# Designing a nanobody against a bacterial ferredoxin

The target is a 4Fe-4S ferredoxin from Pseudomonadota, possibly one domain of a larger protein. Ferredoxins carry electrons on iron-sulfur clusters.

Target sequence: MSDSCSNEAGRVFPDINRNKCEAKGDCIDVCPYNVFEILPLKSEDKVEQSFIGKIKTWVHGGKQAYAVRAEDCHGCNLCARACPEKAITLRAVST

Starting nanobody (VHH, 113 residues): DVQLQASGGGSVQAGGSLRLSCVASQNAPPIEWGGWYRQVPGSQRERVALIYGGITVYAGSVEGRFTISRDNAKNSIYLQMNNLKPEDSAVYYCRALIDRLYWGQGTQVTVSS

Structure prediction before any mutation:
């Protein structure tokens, strides 16, 4: 069986586009490492949203997906593949 | 067009076993991630188990009693449910990541005391 997850956590993190995310929770569903939660949109993220992004968030209950345990990410890429809005990109952790 | 067909539900007495099957439609690409969910009326669906490669994860309430598995030749995922309890009664749904996430139809599991 092919295994796309790394043996080591913390080499990548999920970067979530606040203008695309609709808080559907597919990332939570697929992640074997419990990286994500659905939380109310944080104030600092709201400031950076486009007008359309703010409308989408309001329509979906003011919530977004957050990578609250990003340090546990093993780079499986399931969250990105499963997101219907293509809101998630895995990026390398800078050291 | 990809569809998932879930089957294997039924009625069983407490302590019994059932095996659920979920088969991707003919000519579908391989299932890469599989999951089983259950729903009691009035509640949200909850994830019971997932499988991805060599990784399996279970809900705490079913760990040690349920086993998720995959048959790549049949493009199928399974849920073996042992030592069933009345609280396991629910409609069970499979889910699979192929080119995207799909839901299967529900299959009723009823466990009587």
């Amino acid at each position: 069986m092919s295994d796309s997850c790394s043996n080591e956590a913390g080499r990548v993190f999920p970067d979530i586009n606040r203008n695309k995310c609709e808080a559907k929770g597919d990332c939570i569903d697929v992640c074997p490492y419990n990286v994500f939660e659905i939380l109310p949109l944080k104030s600092e993220d709201k400031v950076e949203q486009s007008f359309i992004g703010k409308i989408k968030t309001w329509v979906h209950g003011g919530k977004q997906a957050y990578a609250v345990r990003a340090e546990d990410c093993h780079g499986c890429n399931l969250c990105a593949r499963a997101c219907p809005e293509k809101a998630i990109t895995l990026r390398a952790v800078s050291t | 067009d990809v569809q998932l067909q879930a089957s294997g539900g039924g009625s069983v007495q407490a302590g019994g076993s059932l095996r659920l099957s979920c088969v991707a439609s003919q000519n579908a690409p391989p299932i890469e991630w599989g999951g089983w969910y259950r729903q009691v009326p009035g509640s949200q669906r909850e994830r019971v188990a997932l499988i991805y490669g060599g990784i399996t994860v279970y809900a705490g309430s079913v760990e040690g009693r349920f086993t998720i598995s995959r048959d790549n030749a049949k493009n199928s995922i399974y849920l073996q449910m042992n030592n069933l309890k009345p609280e396991d009664s629910a409609v069970y749904y499979c889910r699979a990541l192929i080119d995207r996430l799909y839901w299967g139809q529900g299959t009723q599991v009823t466990v009587s005391s």

The site combines the target's N-terminal loop (M1 to C5), helical residues D26, I28, D29 and V30, loop residues C31 to Y33, and helical residues L78, R81 and A82. Numbering runs sequentially along each chain, not by an antibody scheme.

Every structure here is predicted, and every binding outcome is computed from those structures rather than measured. Substitutions are always in the nanobody, and each design is made from and compared with the baseline, the best design so far.

## Design 1

E32 in CDR1 forms a salt bridge with target R81, and R95 in CDR3 pairs with target D26 and D29. In CDR2, Y52 touches target S4, C5 and L78, while G53 has no steady partner. What do E32N, Y52T, G53W and R95S do?

Predicted affinity is lower, and no reliable pose emerges. Removing charged partners from both sides of the site may contribute, but the four effects cannot be separated.

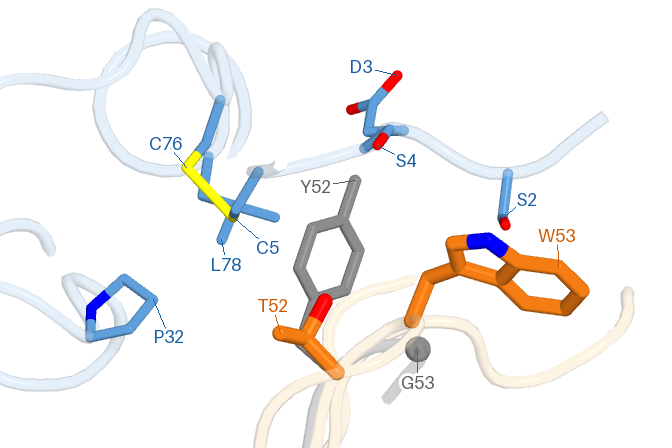
Y52T and G53W near target S4, C5 and L78, with old side chains gray, new ones orange and target residues blue. These views use one predicted model apiece and draw its polar contacts as dashes; the description keeps to bonds found in a majority of the models.

## Design 2

W33 in CDR1 covers target D29, V30 and L78. In CDR2, L50 meets target P32, Y52 hydrogen-bonds to target S4, and I55 touches target C5, P32 and Y33. How do W33F, L50H, Y52F and I55E fare?

The design scores far below the baseline, and its placement is uncertain. Putting polar side chains against nonpolar P32 is one possible cause.

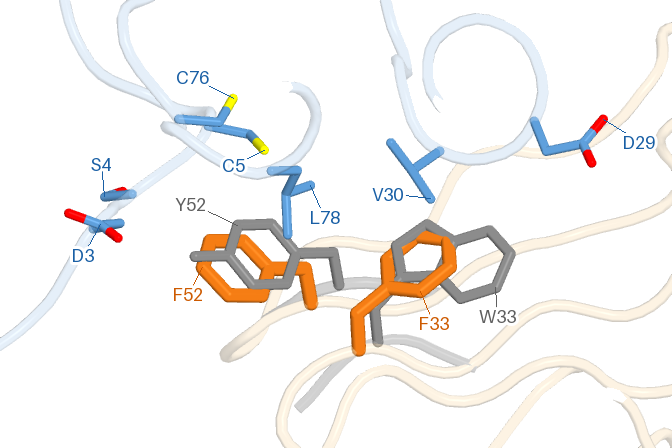
Y52F and W33F near target S4, V30 and L78.

## Design 3

Y52 still lies against target S4, C5 and L78, and neither G53 nor G54 makes a steady contact. What follows from Y52H, G53N and G54E?

Computed binding goes up, making this the baseline. H52 keeps the contact with L78, and both H52 and N53 hydrogen-bond to the backbone of target D3. E54 finds no partner. Holding the N-terminal loop by its backbone may help, though no substitution is isolated.

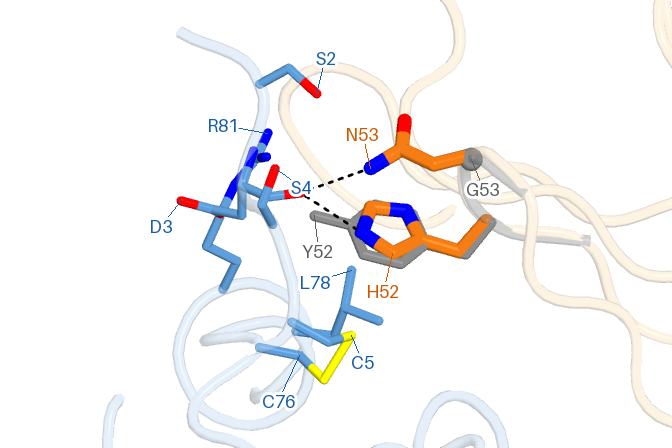
Y52H and G53N near target D3, S4 and L78.

## Design 4

E32 pairs with target R81, and H52 meets target D3 and L78. In CDR3, the backbone of I98 bonds to R81, and L101 touches target D26, V30 and A82. What is the effect of E32W, H52V, I98T and L101N?

The predicted effect is strongly negative, with no dependable pose. W32 cannot form a salt bridge, nor can the V52 side chain hydrogen-bond, which may explain part of the loss.

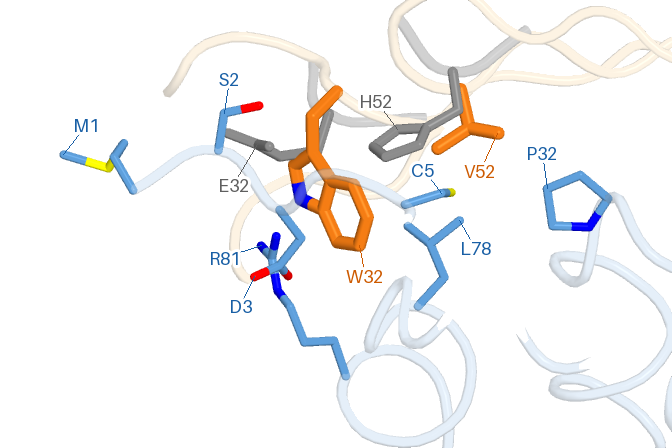
E32W and H52V, laid onto the earlier design's pose, near target D3, L78 and R81.

## Design 5

A28 has no steady contact, W33 meets target V30 and L78, L50 touches target P32, and R95 pairs with target D26 and D29. Where do A28D, W33M, L50I and R95Y lead?

Predicted affinity is higher, and all four carry forward. M33 rests on V30, I50 stays on P32, and D28 has no partner. Y95 lies against D29 and hydrogen-bonds to its backbone.

Nearby, framework R45 now forms a salt bridge with D29, L97 reaches L78, and I55 leaves target P32 and Y33. The benefit may come from covering D29 with a ring while another arginine balances its charge.

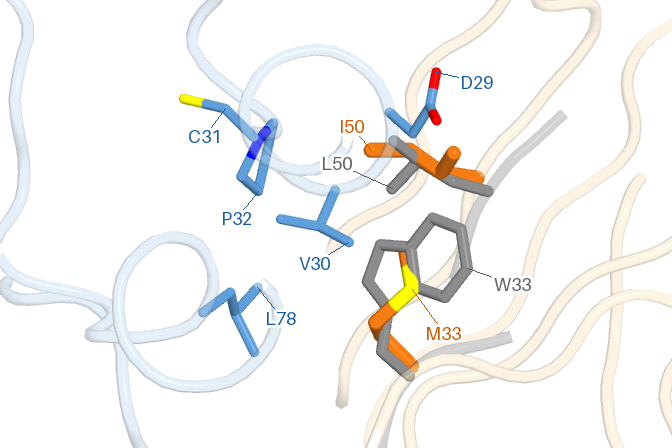
W33M and L50I near target V30, P32 and L78.

## Design 6

I55 now touches only target C5. What does I55P do alone?

Computed binding goes down. P55 makes no steady contact, so the loss probably reflects the missing packing against C5, or proline's constraint on the CDR2 backbone.

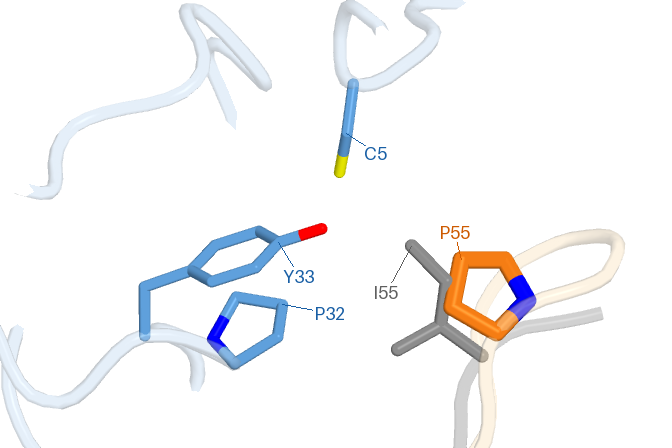
I55P near target C5, P32 and Y33.

## Design 7

N53 bonds to target S2 and D3, and I55 touches target C5. In CDR3, L97 meets target L78, R81 and A82, and L101 meets target D26 and V30. How do N53D, I55V, L97P and L101M compare?

Predicted affinity is much lower, and the pose is unresolved. Proline could distort CDR3, and an aspartate could repel D3, but neither is tested alone.

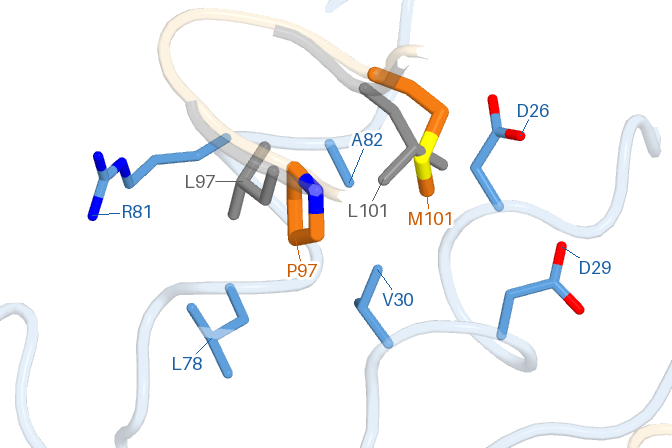
L97P and L101M near target V30, L78 and A82.

## Design 8

M33 touches target V30, N53 bonds to target S2 and D3, and Y95 lies on target D29. What happens when M33W, N53G and Y95R restore the starting residues?

This design scores below the baseline. W33 regains target L78, R95 pairs with target D26 and D29, and G53 loses contact. Meanwhile R45 gives up D29 and L97 leaves L78, so the restored contacts may displace more useful ones.

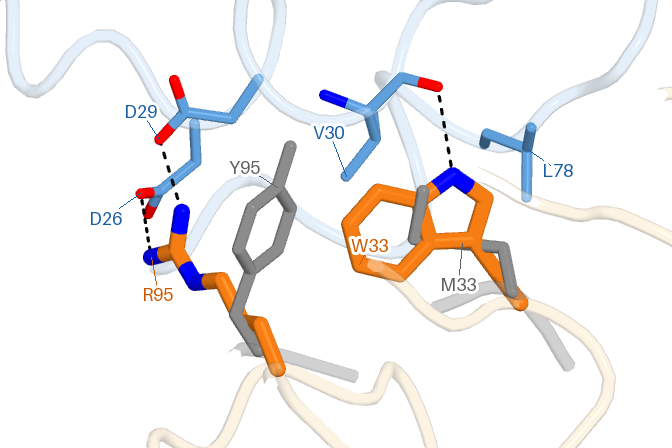
M33W and Y95R near target D26, D29 and V30.

## Design 9

N53 hydrogen-bonds to target S2 and the backbone of target D3. What does N53G do by itself?

Predicted affinity is about the same, and the baseline keeps N53. Both bonds vanish, so they seem to add little. This points to M33W or Y95R as the source of the loss in design 8.

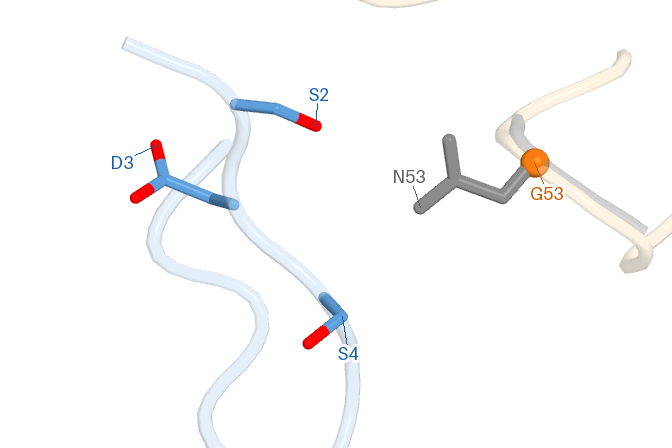
N53G near target S2, D3 and S4.

## Design 10

E32 engages target S2, D3 and R81, and I55 touches target C5. Y95 lies on target D29, and L97 on target L78, R81 and A82. What comes of E32G, I55V, Y95N and L97I?

The predicted effect is negative. G32 and N95 have no steady contacts, V55 only grazes target P32 and Y33, and I97 trades A82 for target V30. The smaller side chains probably leave too much of the site uncovered.

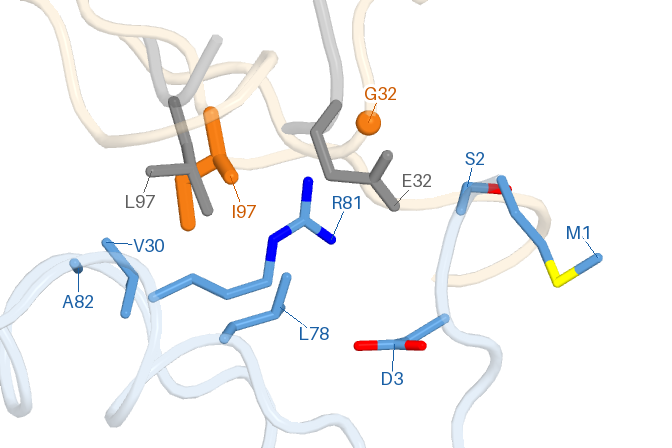
L97I and E32G near target S2, L78 and R81.

## Design 11

V57 in CDR2 touches target P32, Y95 meets target D29, L97 meets target L78, R81 and A82, and I98 bonds to R81 through its backbone. How do V57I, Y95R, L97I and I98V fare?

Computed binding goes down sharply. I57 and V98 keep the old contacts, and R95 pairs with target D26 and D29. However, I97 leaves R81 and A82, H52 loses target D3, and I55 loses target C5. The added salt bridges apparently cannot offset a looser fit elsewhere.

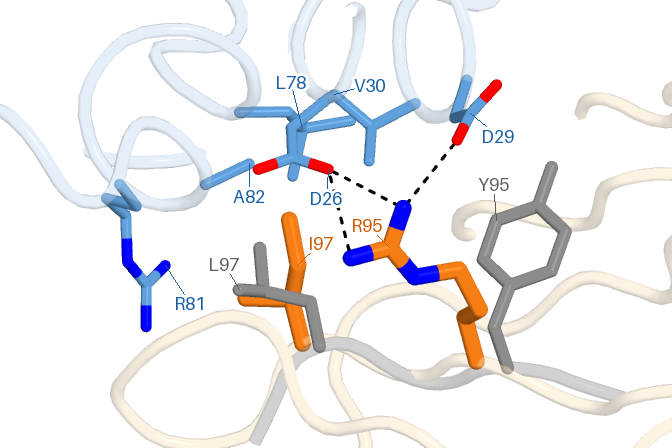
L97I and Y95R near target D26, D29 and L78.

## Design 12

L101 rests on target D26 and V30. What does L101M do alone?

It scores above the baseline and replaces it. M101 spans target V30 and A82, while framework W103 now meets D26. Flexible, unbranched methionine probably fits better between these helices. This also suggests that the other substitutions drove the loss in design 7.

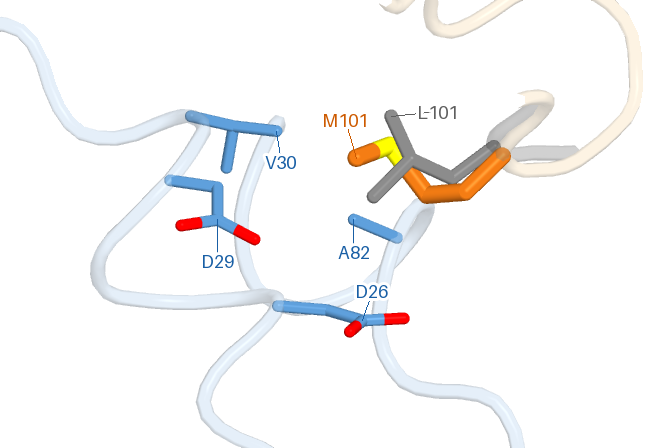
L101M near target D26, V30 and A82.

## Design 13

I50 and V57 both touch target P32, and Y95 hydrogen-bonds to the backbone of target D29. What is the effect of I50Y, V57F and Y95F?

Predicted affinity is far lower, with no trustworthy pose. The new rings may crowd P32, and F95 lacks tyrosine's hydroxyl. Either could matter.

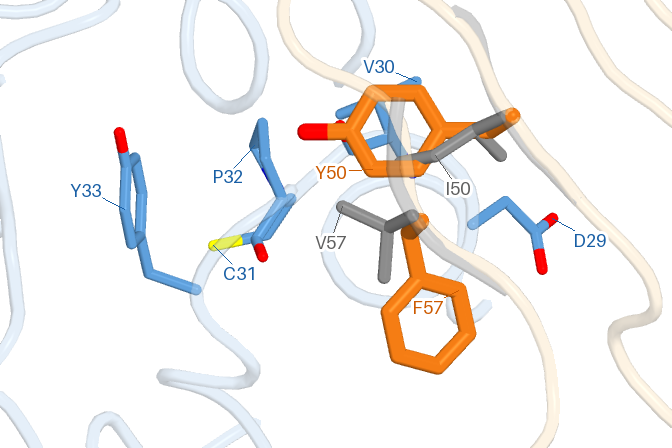
I50Y and V57F, laid onto the earlier design's pose, near target C31, P32 and Y33.

## Design 14

M33 touches target V30, I50 touches target P32, N53 bonds to target D3, and R100 in CDR3 has no steady partner. What follows from M33W, I50L, N53G and R100K?

The predicted effect is strongly negative, and the nanobody's position is uncertain. Since N53G was neutral earlier, altered packing at 33 and 50 is a plausible cause, though R100K cannot be excluded.

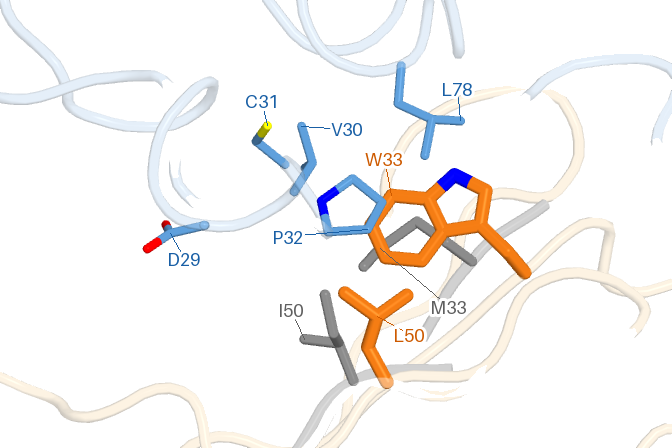
M33W and I50L near target V30, P32 and L78.

## Design 15

I50 meets target P32, H52 and N53 bond to target D3, and Y95 covers target D29. Where do the reversions I50L, H52Y, N53G and Y95R lead?

The design scores far below the baseline. L50 adds target V30, Y52 reaches target S4, C5 and C76, and R95 pairs with target D26 and D29. Yet positions 32, 52 and 53 all lose their bonds to the D3 backbone. That loss, or removing the ring at 95, may outweigh the new contacts.

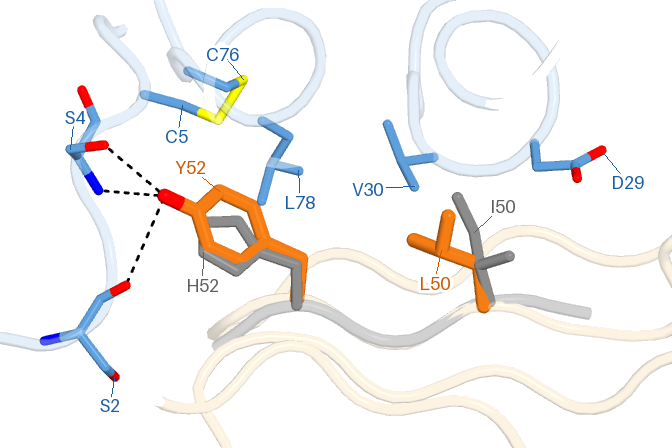
H52Y and I50L near target S4, C5 and V30.

## Design 16

Y95 lies against target D29 and hydrogen-bonds to its backbone. What does Y95L do alone?

Computed binding goes down steeply. L95 hardly reaches D29, and W103 leaves target D26. New bonds to D29 from framework Y37 and R47 do not compensate. Tyrosine's reach and hydroxyl both seem to suit this spot.

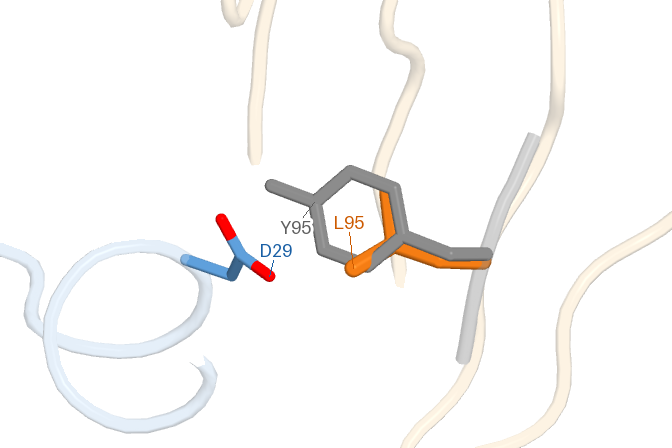
Y95L near target D29.

## Design 17

E32 engages target S2, D3 and R81, I50 and V57 touch target P32, and I55 touches target C5. How do E32D, I50L, I55L and V57I compare?

Predicted affinity is much lower. D32 keeps the R81 salt bridge but loses its hydrogen bonds to S2 and D3, while staying near D3's negative charge. L55 moves from C5 to target P32 and Y33, and L50 and I57 remain on P32. A weaker hold on the N-terminal loop is a likely contributor.

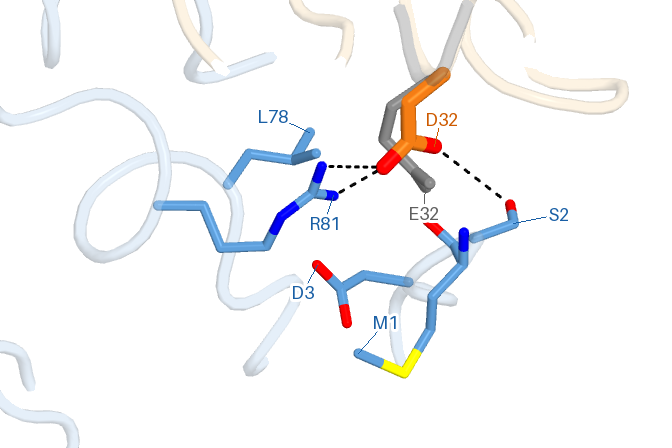
E32D near target S2, D3 and R81.

## Design 18

E32 bridges target S2, D3 and R81, I50 touches target P32, and I55 touches target C5. What comes of E32Q, I50M and I55L?

The predicted effect is negative. Q32 retains only a hydrogen bond to R81, M50 stays on P32, L55 leaves C5, and N53 loses D3. Relieving the repulsion with D3 apparently does not repay these losses, although E32Q is not isolated.

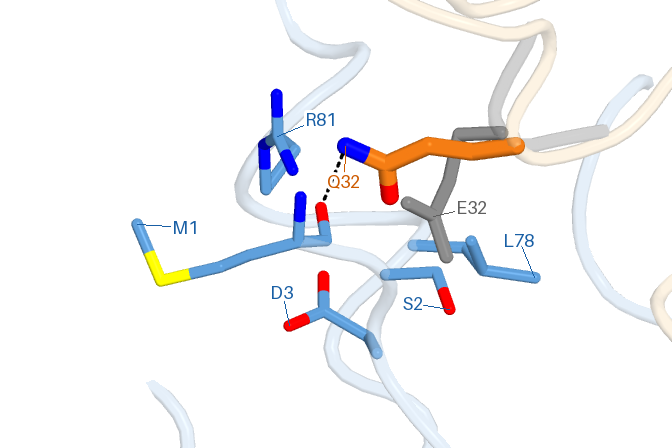
E32Q near target S2, D3 and R81.

## What this target wants from a binder

Design 12 is the best overall, with a confidently modelled interface and predicted affinity far above the start. It carries A28D, W33M, L50I, Y52H, G53N, G54E, R95Y and L101M.

Final sequence: DVQLQASGGGSVQAGGSLRLSCVASQNDPPIEMGGWYRQVPGSQRERVAIIHNEITVYAGSVEGRFTISRDNAKNSIYLQMNNLKPEDSAVYYCYALIDRMYWGQGTQVTVSS

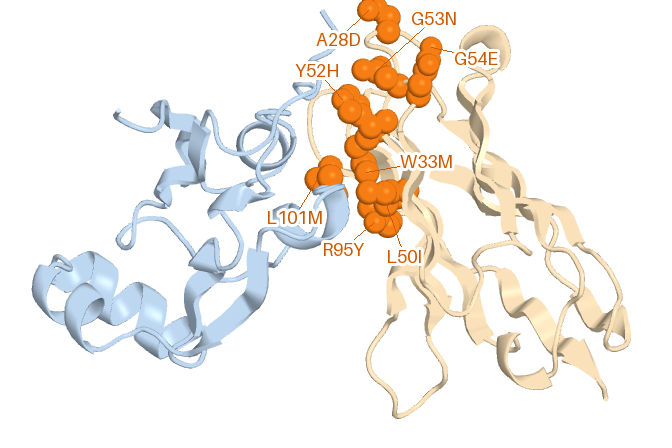
The final complex, with the target pale blue, the nanobody pale orange and side chains that differ from the start as orange spheres.

Single substitutions give the firmest guidance. The predictions favor tyrosine at 95 against target D29, methionine at 101 across target V30 and A82, and isoleucine over proline at 55 beside target C5. Position 53 tolerates either asparagine or glycine.

Grouped substitutions suggest the rest. Glutamate at 32 has the length and charge to link target R81 with the N-terminal loop, and histidine at 52 joins the target's D3 backbone to L78. Moderately sized nonpolar side chains suit the remaining patches: M33 on target V30, I50 and V57 on target P32, and L97 on target L78, R81 and A82. Framework R45 and R47 supply positive charge near D29.

The predictions argue against shortening or neutralizing E32, placing bulky or polar residues around P32, and introducing proline at contact positions. They also disfavor trading Y95 for arginine, even though it offers salt bridges.